# Nanobody mutations against a RelE/StbE family toxin

The target is a type II toxin-antitoxin system mRNA interferase toxin of the RelE/StbE family, from Spirochaetota.

Target sequence: MTVKKYKINIYPSAEKDLLEIKEYFVNKLKTSPNNLFQKFYDSLDLLEFNPTIHSLVKDTYLNQLGYRMYPIDNFLVFYVIVNDEIQIHRFLYGKRDYLLIL

Starting nanobody, numbered sequentially like the target: QVQLQESGGGLVQAGGSLRLSCAASGYSISRLVVGWYRQAPGKEREFVAAITVSGSTLYADSVKGRFTISRDNAKNTVYLQMNSLKPEDTAVYYCAAKESFRGLVTYWGQGTQVTVSS

The predicted pose of the binder on its target:
Amino acid sequence: MTVKKYKINIYPSAEKDLLEIKEYFVNKLKTSPNNLFQKFYDSLDLLEFNPTIHSLVKDTYLNQLGYRMYPIDNFLVFYVIVNDEIQIHRFLYGKRDYLLIL
Amino acid sequence: QVQLQESGGGLVQAGGSLRLSCAASGYSISRLVVGWYRQAPGKEREFVAAITVSGSTLYADSVKGRFTISRDNAKNTVYLQMNSLKPEDTAVYYCAAKESFRGLVTYWGQGTQVTVSS
């Protein structure tokens, strides 16, 4: 009985994004990002069950690179599927111009 | 390690309802991401629904609005409530589970048959 198994790979760029968000919450907002991060990690568990649940982005450039995206609160997760790997590339505040930073 | 046992399958008329159960042993269901898959004869296995440790859910488009996944940690069991059943829902339903985030092993139940007559 075979179901294709995908591995989550959080890229260094996304790890840096998580650190920057943590620093912003703690240093500027004086609050914990823990609820946001729990939602982020929950979303990764769901991706392992159904990696293509989110459509390819509509932007022609990002579409051709294979990007998919979905929201968590006011943030966007950007990922691609390459072979059996779900690569999490970015986790960005949703009002940023992600075309300039992807 | 983790053992999963499905139950609740059977024969039902179109428009009817069934509730499937996935009982876990050897591990706490509260630490597992649990999903349901189904496989009809001659077709590939397809995703149906999943529930995370925190209770977030995901449904295939074909079942959204008709099926509900839930978890009862006290009974160490995940349920799939299936309403408004259609003949195309006929399949063997499999429970699958893995440890949250970067769990390497997916555990599978033996499957339970659901047959929806027109």
């Amino acid at each position: 009985m075979t179901v294709k198994k995908y591995k989550i790979n959080i890229y260094p760029s996304a790890e840096k994004d998580l650190l920057e968000i943590k620093e912003y919450f703690v240093n500027k907002l004086k609050t914990s990002p823990n609820n946001l991060f729990q939602k982020f990690y929950d979303s990764l568990d769901l991706l392992e069950f159904n990696p293509t649940i989110h459509s390819l982005v509509k932007d022609t450039y990002l579409n051709q690179l294979g990007y998919r995206m979905y929201p968590i609160d006011n943030f966007l997760v950007f990922y691609v599927i390459v072979n059996d790997e779900i690569q999490i590339h970015r986790f960005l505040y949703g009002k940023r111009d992600y075309l300039l930073i992807l | 390690q983790v053992q999963l046992q499905e139950s609740g399958g059977g024969l039902v008329q179109a428009g009817g309802s069934l509730r499937l159960s996935c009982a876990a042993s050897g591990y706490s269901i509260s630490r597992l991401v649990v999903g349901w898959y189904r496989q009809a004869p001659g077709k590939e296995r397809e995703f149906v629904a999943a529930i995370t440790v925190s209770g977030s859910t995901l449904y295939a488009d074909s079942v959204k609005g008709r099926f509900t996944i839930s978890r009862d940690n006290a009974k160490n069991t995940v349920y799939l409530q299936m309403n408004s059943l259609k003949p195309e829902d006929t399949a063997v339903y499999y429970c699958a589970a893995k440890e949250s985030f970067r769990g390497l092993v997916t555990y599978w139940g033996q499957g339970t048959q659901v047959t929806v007559s027109s």

All structures and binding changes here are computational predictions, not experimental observations.

## Design 1: Thr52→Ser

Q: Would Thr52→Ser, in the nanobody's CDR2, be preferred over the starting sequence for engaging the target?

A: Yes, it is predicted to bind far better. The starting nanobody cannot be placed reliably, whereas Ser52 rests against target Asp42 and Leu46. Serine keeps the hydroxyl but drops a methyl group, which may relieve crowding against this helix. This design becomes the template, the best so far and the basis for further mutations.

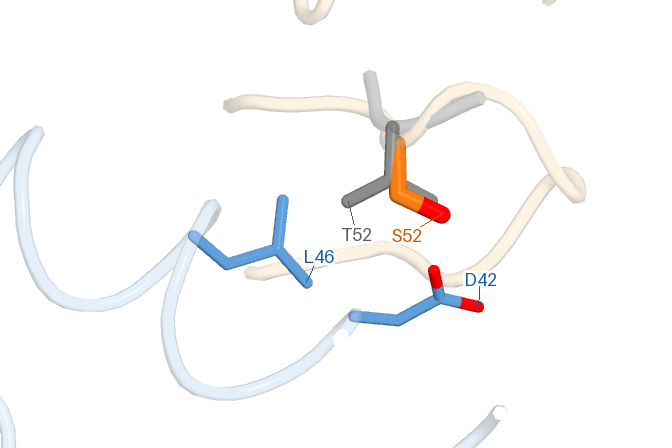
Thr52→Ser beside target Asp42 and Leu46, with the old side chain gray, the new one orange and target residues blue. In every panel, a dashed line is a polar contact in that particular model; some don't hold up in repeat predictions, and the text doesn't count them.

## Design 2: Val105→Ile

Q: Is the effect of Val105→Ile in CDR3 enhancing, neutral or detrimental?

A: Enhancing, for predicted affinity. Val105 only grazes target Lys5, while the longer isoleucine reaches target Phe49. That hydrophobic contact apparently outweighs a lost backbone hydrogen bond from binder Leu104 to Lys5. Ile105 joins the template.

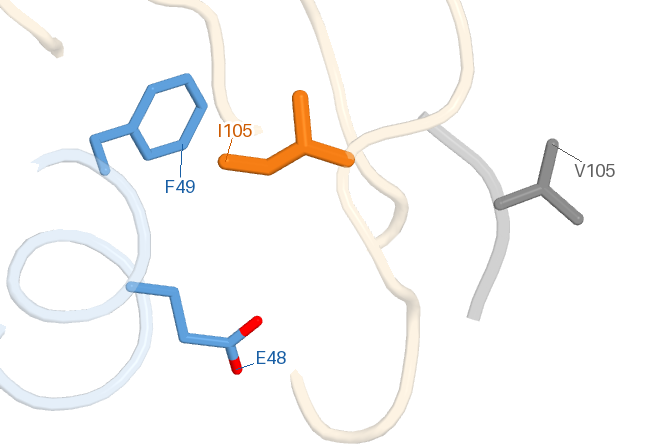
Val105→Ile near target Glu48 and Phe49, with the old binder overlaid on the new pose.

## Design 3: Leu58→Trp, Ser100→Ala, Phe101→Tyr, Leu104→Asp

Q: Do these four mutations tend to improve or spoil binding?

A: They improve predicted binding, and all enter the template. In CDR2, Leu58 contacts target Leu46 and Ile53; the broad tryptophan ring also covers Ser43, Leu47, His54 and Tyr70.

In CDR3, Ala100 gives up serine's hydrogen bond to target Asp45. Tyr101 retains phenylalanine's contact with target Tyr41 and backbone bond to Asp45, and adds hydrogen bonds to Gln38 and Asp42. Asp104 lies against target Lys5, which leucine only skims, though it also approaches the like-charged Glu48. This design alone cannot apportion the credit.

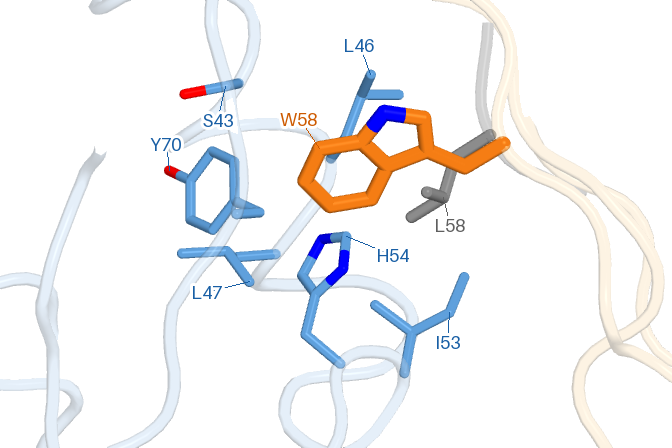
Leu58→Trp with target Ser43, Leu46, Leu47, Ile53, His54 and Tyr70.

## Design 4: Ala50→Trp, Ala97→Tyr

Q: Would Ala50→Trp in CDR2 and Ala97→Tyr in CDR3 compromise the binder's hold?

A: Yes, the predicted hold weakens greatly. Ala50 sits against target Phe49, and Ala97 brushes it. Trp50 meets target Asp45 and Leu46 instead, Tyr97 finds no lasting partner, and binder Val33 loses Asp45 and Phe49. The added bulk probably disrupts a close fit. The template stands.

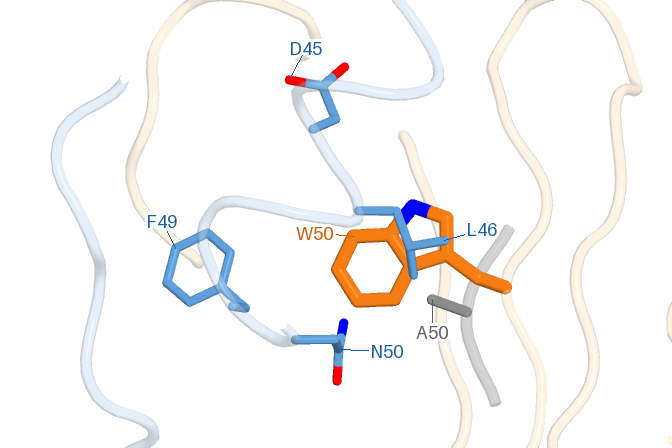
Ala50→Trp with target Asp45, Leu46, Phe49 and Asn50.

## Design 5: Gly103→Lys

Q: Would Gly103→Lys in CDR3 be preferred over the template?

A: No, the template is predicted to bind better. Like glycine, lysine hardly touches target Glu48, and no salt bridge forms. Binder Tyr101, Ile105 and Trp108 each lose a contact, suggesting that the loop's shape benefits from glycine's flexibility.

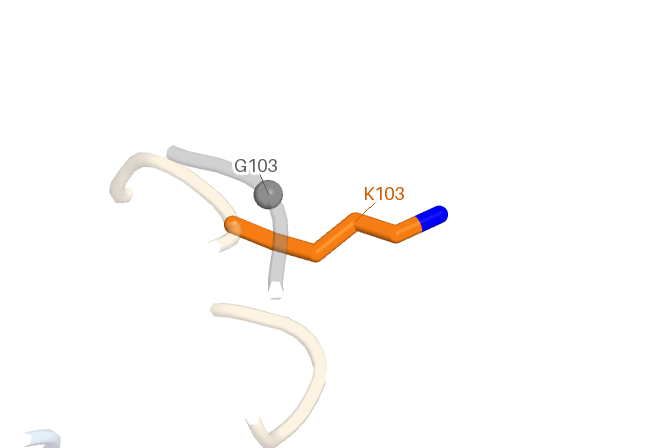
Gly103→Lys, with no target residue close enough to be drawn.

## Design 6: Ala100→Ser

Q: How should Ala100→Ser in CDR3 be classified: enhancing, neutral or detrimental?

A: Detrimental to predicted affinity, so Ala100 stays. Both residues merely graze target Asp45, and serine's earlier hydrogen bond does not return. The contacts do not explain the loss, but this reversal supports alanine in the current loop.

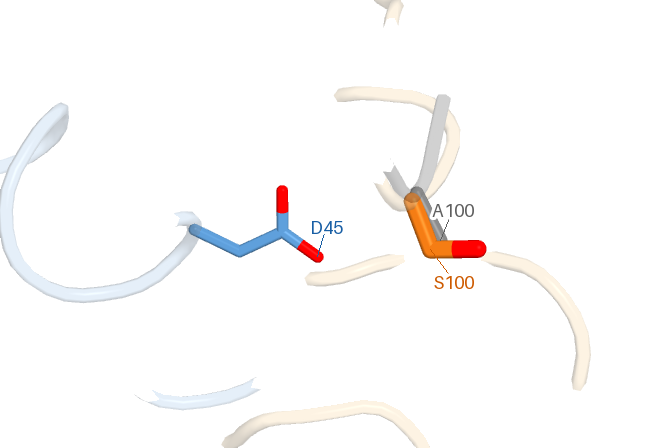
Ala100→Ser beside target Asp45.

## Design 7: Gly35→Ile, Tyr59→Phe

Q: Do Gly35→Ile in CDR1 and Tyr59→Phe in CDR2 improve or spoil binding?

A: They spoil predicted binding badly and are dropped. Position 35 trades a faint contact with target Phe49 for one with Leu46, and position 59 loses its light touch on target Ile53. Binder Val33 and Tyr37 both let go of Phe49. Isoleucine may fill space that this ring needs, although neither mutation is tested alone.

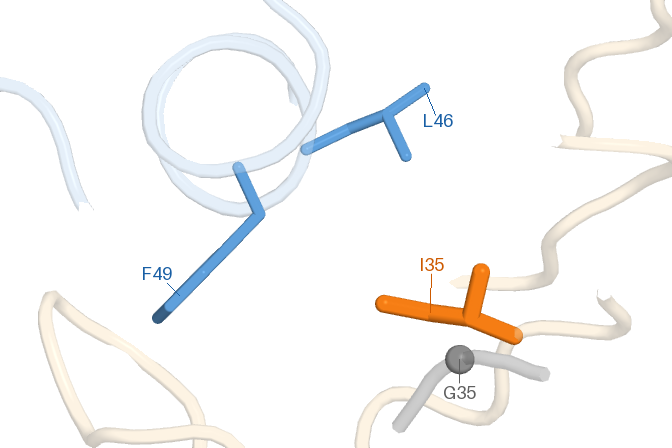
Gly35→Ile with target Leu46 and Phe49.

## Design 8: Ser54→Thr

Q: Would Ser54→Thr in CDR2 loosen the binder's hold?

A: Unlikely; the predicted hold stays about the same. Threonine preserves the hydrogen bond to target Asp42 and adds packing against Gln38 and Asp42. There seems to be room for a methyl group here, but little reward. The template keeps serine.

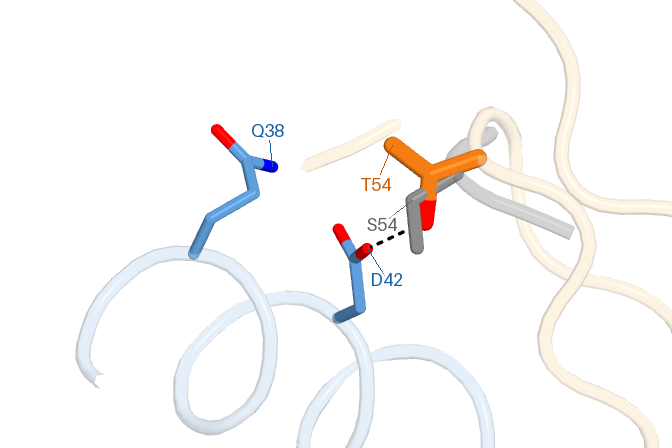
Ser54→Thr with target Gln38 and Asp42.

## Design 9: Gly35→Leu, Tyr101→Leu

Q: Would a design with Gly35→Leu in CDR1 and Tyr101→Leu in CDR3 be preferred over the template?

A: No, the template is predicted to bind far better. Leu101 keeps the backbone bond to target Asp45 but loses tyrosine's contacts with Gln38, Tyr41 and Asp42. Leu35 skims target Leu46 and Asn50 rather than Phe49. As with Ile35, binder Val33 and Tyr37 lose Phe49, which again suggests crowding, though either mutation could be costly.

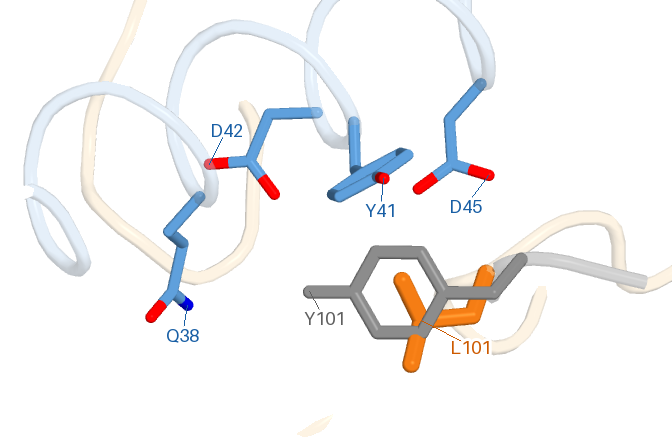
Tyr101→Leu with target Gln38, Tyr41, Asp42 and Asp45.

## Design 10: Ala96→Leu

Q: Is Ala96→Leu, at the base of CDR3, enhancing, neutral or detrimental?

A: Detrimental, according to the prediction, and it is discarded. Alanine lightly touches target Phe49, while leucine reaches target Met1 and Val3. However, framework Tyr37 and Arg45 lose Val3, and Trp108 loses its hydrogen bond to the Met1 backbone. The new contacts appear to displace more useful ones.

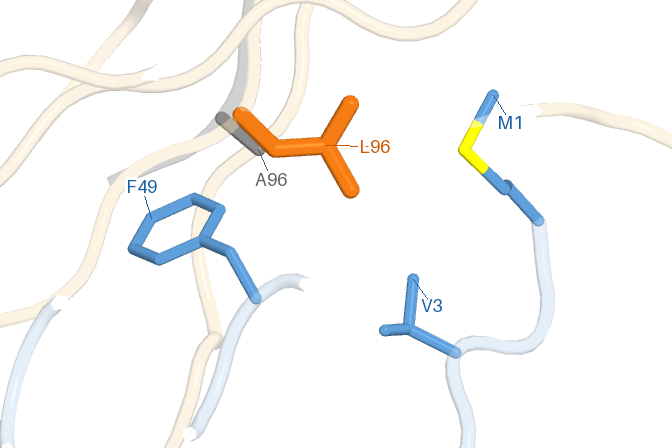
Ala96→Leu with target Met1, Val3 and Phe49.

## Design 11: Val33→Asp, Ala97→Ser

Q: Do Val33→Asp in CDR1 and Ala97→Ser in CDR3 help or harm binding?

A: They do great harm to predicted binding, leaving the template unchanged. Asp33 still lies against target Asp45 and Phe49, but puts a negative charge beside an acid and a hydrophobic ring, where valine is chemically better suited. Ser97 loses alanine's slight contact with Phe49. Repulsion is a plausible cause, but is not isolated.

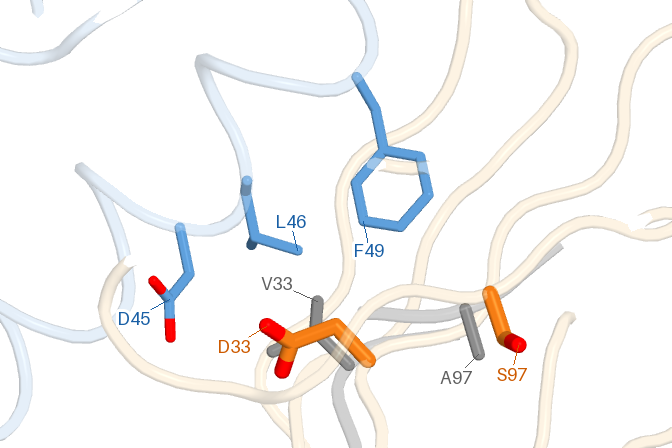
Val33→Asp and Ala97→Ser with target Asp45, Leu46 and Phe49.

## Design 12: Ile105→Val

Q: Would Ile105→Val in CDR3 compromise the hold?

A: Yes, the predicted loss is large. In this template isoleucine touches target Val3 and Phe49, whereas valine has no stable contact and is probably too short. Neighboring binder Asp104 also exchanges its packing against target Lys5 for a backbone hydrogen bond. Ile105 remains.

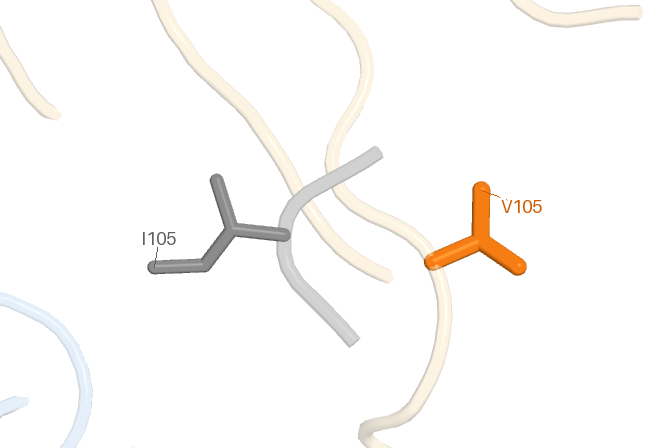
Ile105→Val, with the old binder overlaid on the new pose and no target residue close enough to be drawn.

## Design 13: Ile105→Leu

Q: Would Ile105→Leu engage the target better than the template?

A: No, predicted binding is weaker, though the drop is smaller than with valine. Leucine keeps target Phe49 but misses Val3, and binder Asp104 and Trp108 lose contacts with target Lys5 and Met1, respectively. Since leucine and isoleucine are the same size, branching seems to matter too. The template keeps isoleucine.

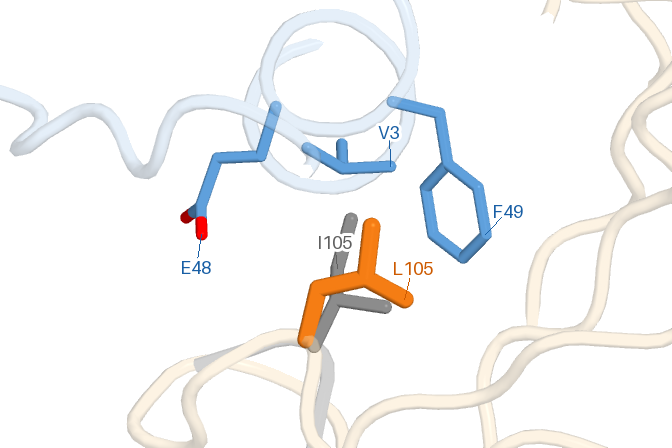
Ile105→Leu with target Val3, Glu48 and Phe49.

## Design 14: Val34→Ser, Ser52→Thr, Ala97→Pro, Tyr101→Thr

Q: Are these mutations, spread over all three CDRs, enhancing, neutral or detrimental?

A: Strongly detrimental to predicted binding, and none is kept. No reliable binding arrangement emerges. In the template, Val34 and Ala97 brush target Phe49, Ser52 meets target Asp42 and Leu46, and Tyr101 engages the same helix. Thr52 is a suspect because the starting nanobody shares it and is equally hard to place, but losing the aromatic ring or constraining CDR3 with proline could contribute.

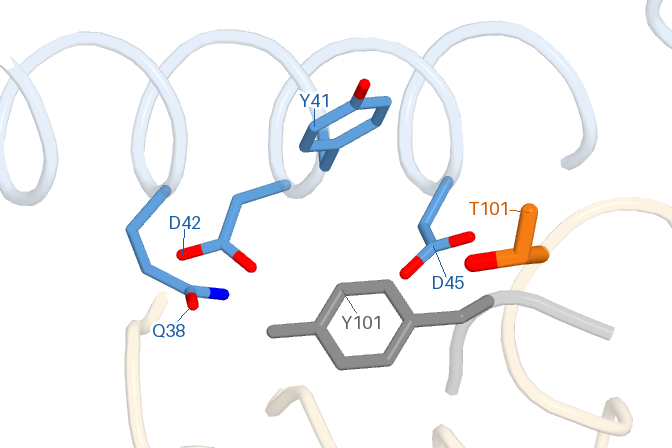
Tyr101→Thr with target Gln38, Tyr41, Asp42 and Asp45.

## Design 15: Ser54→Gly, Ser56→Leu

Q: Do Ser54→Gly and Ser56→Leu in CDR2 tend to improve or spoil binding?

A: They improve predicted binding, giving a new template. Gly54 takes over serine's hydrogen bond to target Asp42 using its backbone. Ser56 only grazes target Leu46, while leucine nestles against Asp42, Ser43 and Leu46. Binder Ser52 gains a hydrogen bond to Asp42, although Tyr101 loses its bond to target Gln38. The pair probably fits CDR2 more closely to the helix; their separate shares are unknown.

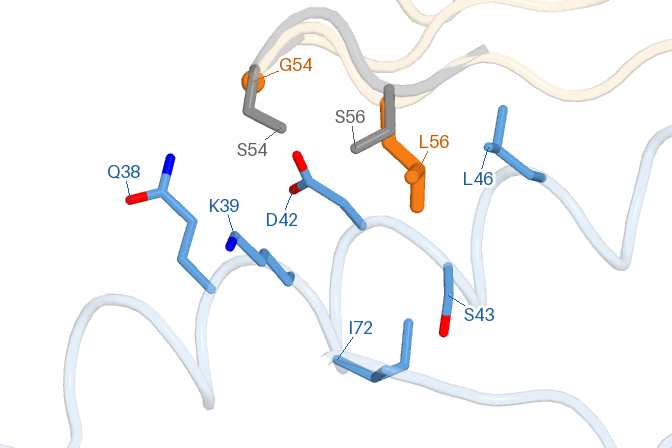
Ser54→Gly and Ser56→Leu with target Gln38, Lys39, Asp42, Ser43, Leu46 and Ile72.

## Design 16: Ala97→Asp

Q: Would Ala97→Asp in CDR3 weaken the binder's grip?

A: Yes, the predicted grip weakens sharply, so alanine stays. The light contact with target Phe49 disappears, as does binder Tyr101's hydrogen bond to target Asp42. Tyrosine, serine and proline here also accompany large losses, albeit alongside other mutations. Alanine may support the loop's shape more than it contacts the target.

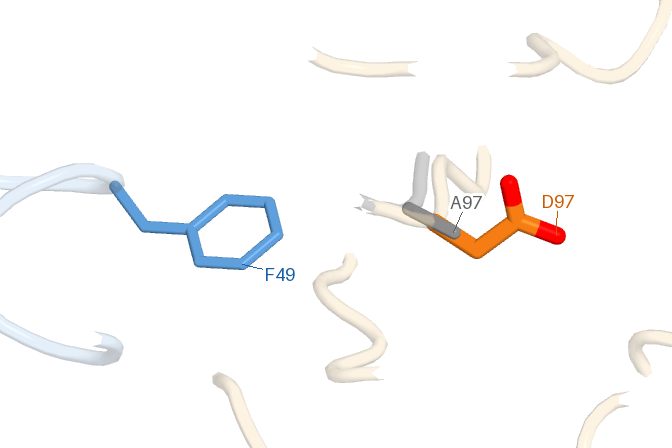
Ala97→Asp near target Phe49.

## Design 17: Tyr101→Asp

Q: Would Tyr101→Asp in CDR3 be preferred over the template?

A: No, the template is predicted to bind better. The backbone bond to target Asp45 survives, but packing against Tyr41 and Asp42 and the hydrogen bond to Asp42 vanish. Aspartate also brings its negative charge close to Asp45. Lost ring contacts and repulsion probably both count.

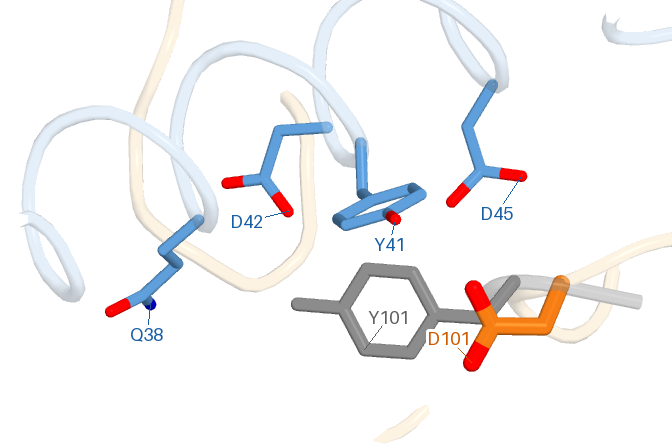
Tyr101→Asp with target Gln38, Tyr41, Asp42 and Asp45.

## Design 18: Ser52→Asp, Tyr59→Arg, Lys98→Phe, Ile105→Leu

Q: Is this set of CDR2 and CDR3 mutations enhancing, neutral or detrimental?

A: Highly detrimental in the prediction, with no dependable placement on the target, so the template stands. Phe98 cannot reproduce lysine's salt bridges to target Asp45 and Glu48, and Asp52 would put an acid where serine bonds to target Asp42. Arg59 replaces a tyrosine that just brushes target Ile53. Leu105 is already unfavorable alone in an earlier template, but no single mutation can be blamed here.

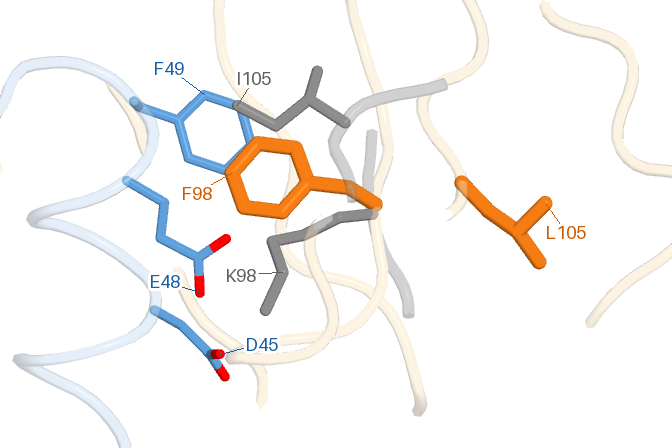
Lys98→Phe and Ile105→Leu near target Asp45, Glu48 and Phe49, with the variant overlaid on the template's pose.

## Design 19: Ile105→Arg

Q: Does Ile105→Arg in CDR3 improve or spoil binding?

A: It spoils predicted binding and is not kept. Isoleucine's contact with target Phe49 is lost, and arginine settles on no partner despite the acidic surface nearby. Length alone seems insufficient without a suitably shaped hydrophobic side chain.

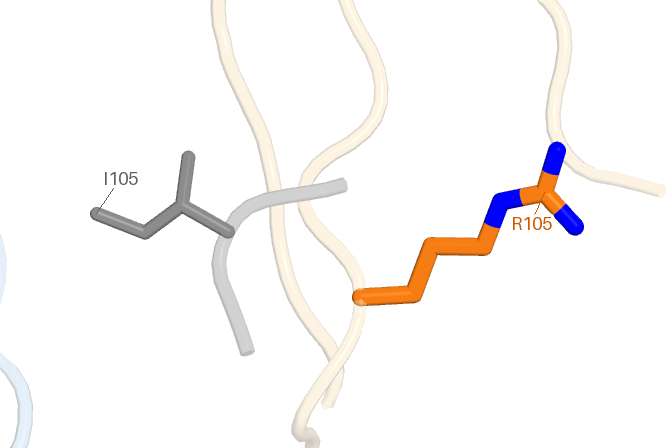
Ile105→Arg, with the old binder overlaid on the new pose and no target residue close enough to be drawn.

## What this target wants from a binder

Design 15 is the best overall, with a confidently modelled interface and far better predicted binding than the start. It carries Thr52→Ser, Ser54→Gly, Ser56→Leu, Leu58→Trp, Ser100→Ala, Phe101→Tyr, Leu104→Asp and Val105→Ile.

Final sequence: QVQLQESGGGLVQAGGSLRLSCAASGYSISRLVVGWYRQAPGKEREFVAAISVGGLTWYADSVKGRFTISRDNAKNTVYLQMNSLKPEDTAVYYCAAKEAYRGDITYWGQGTQVTVSS

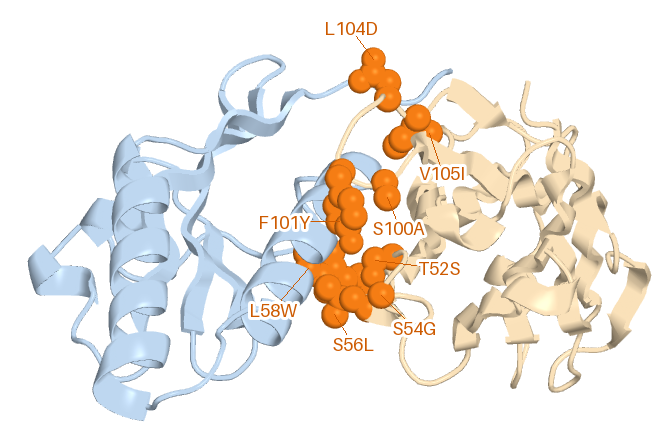
The final complex, with the target pale blue, the binder pale orange and side chains that differ from the start as orange spheres.

The predictions favor a close hydrophobic fit around target Phe49, supplied by binder Val33, Tyr37, Phe47, Ala50 and Ile105, with isoleucine preferred over valine, leucine and arginine at 105. Around target Leu46, they favor designs with larger hydrophobic side chains, Leu56 and Trp58.

The target's acidic residues are best met by hydrogen bond donors and positive charge. Binder Ser52, the Gly54 backbone and Tyr101 bond to target Asp42, while binder Lys98 pairs with target Asp45 and Glu48. Binder Asp104 forms a salt bridge with target Lys5, despite lying near Glu48.

The predictions favor keeping binder positions 96, 97, 100 and 103 as small as they are and, on evidence from combined mutations, 35 and 50 too. They argue against threonine at 52, against acids at 97, 101 and probably 33, and against bulk that gains new contacts by displacing those around target Phe49 and Val3.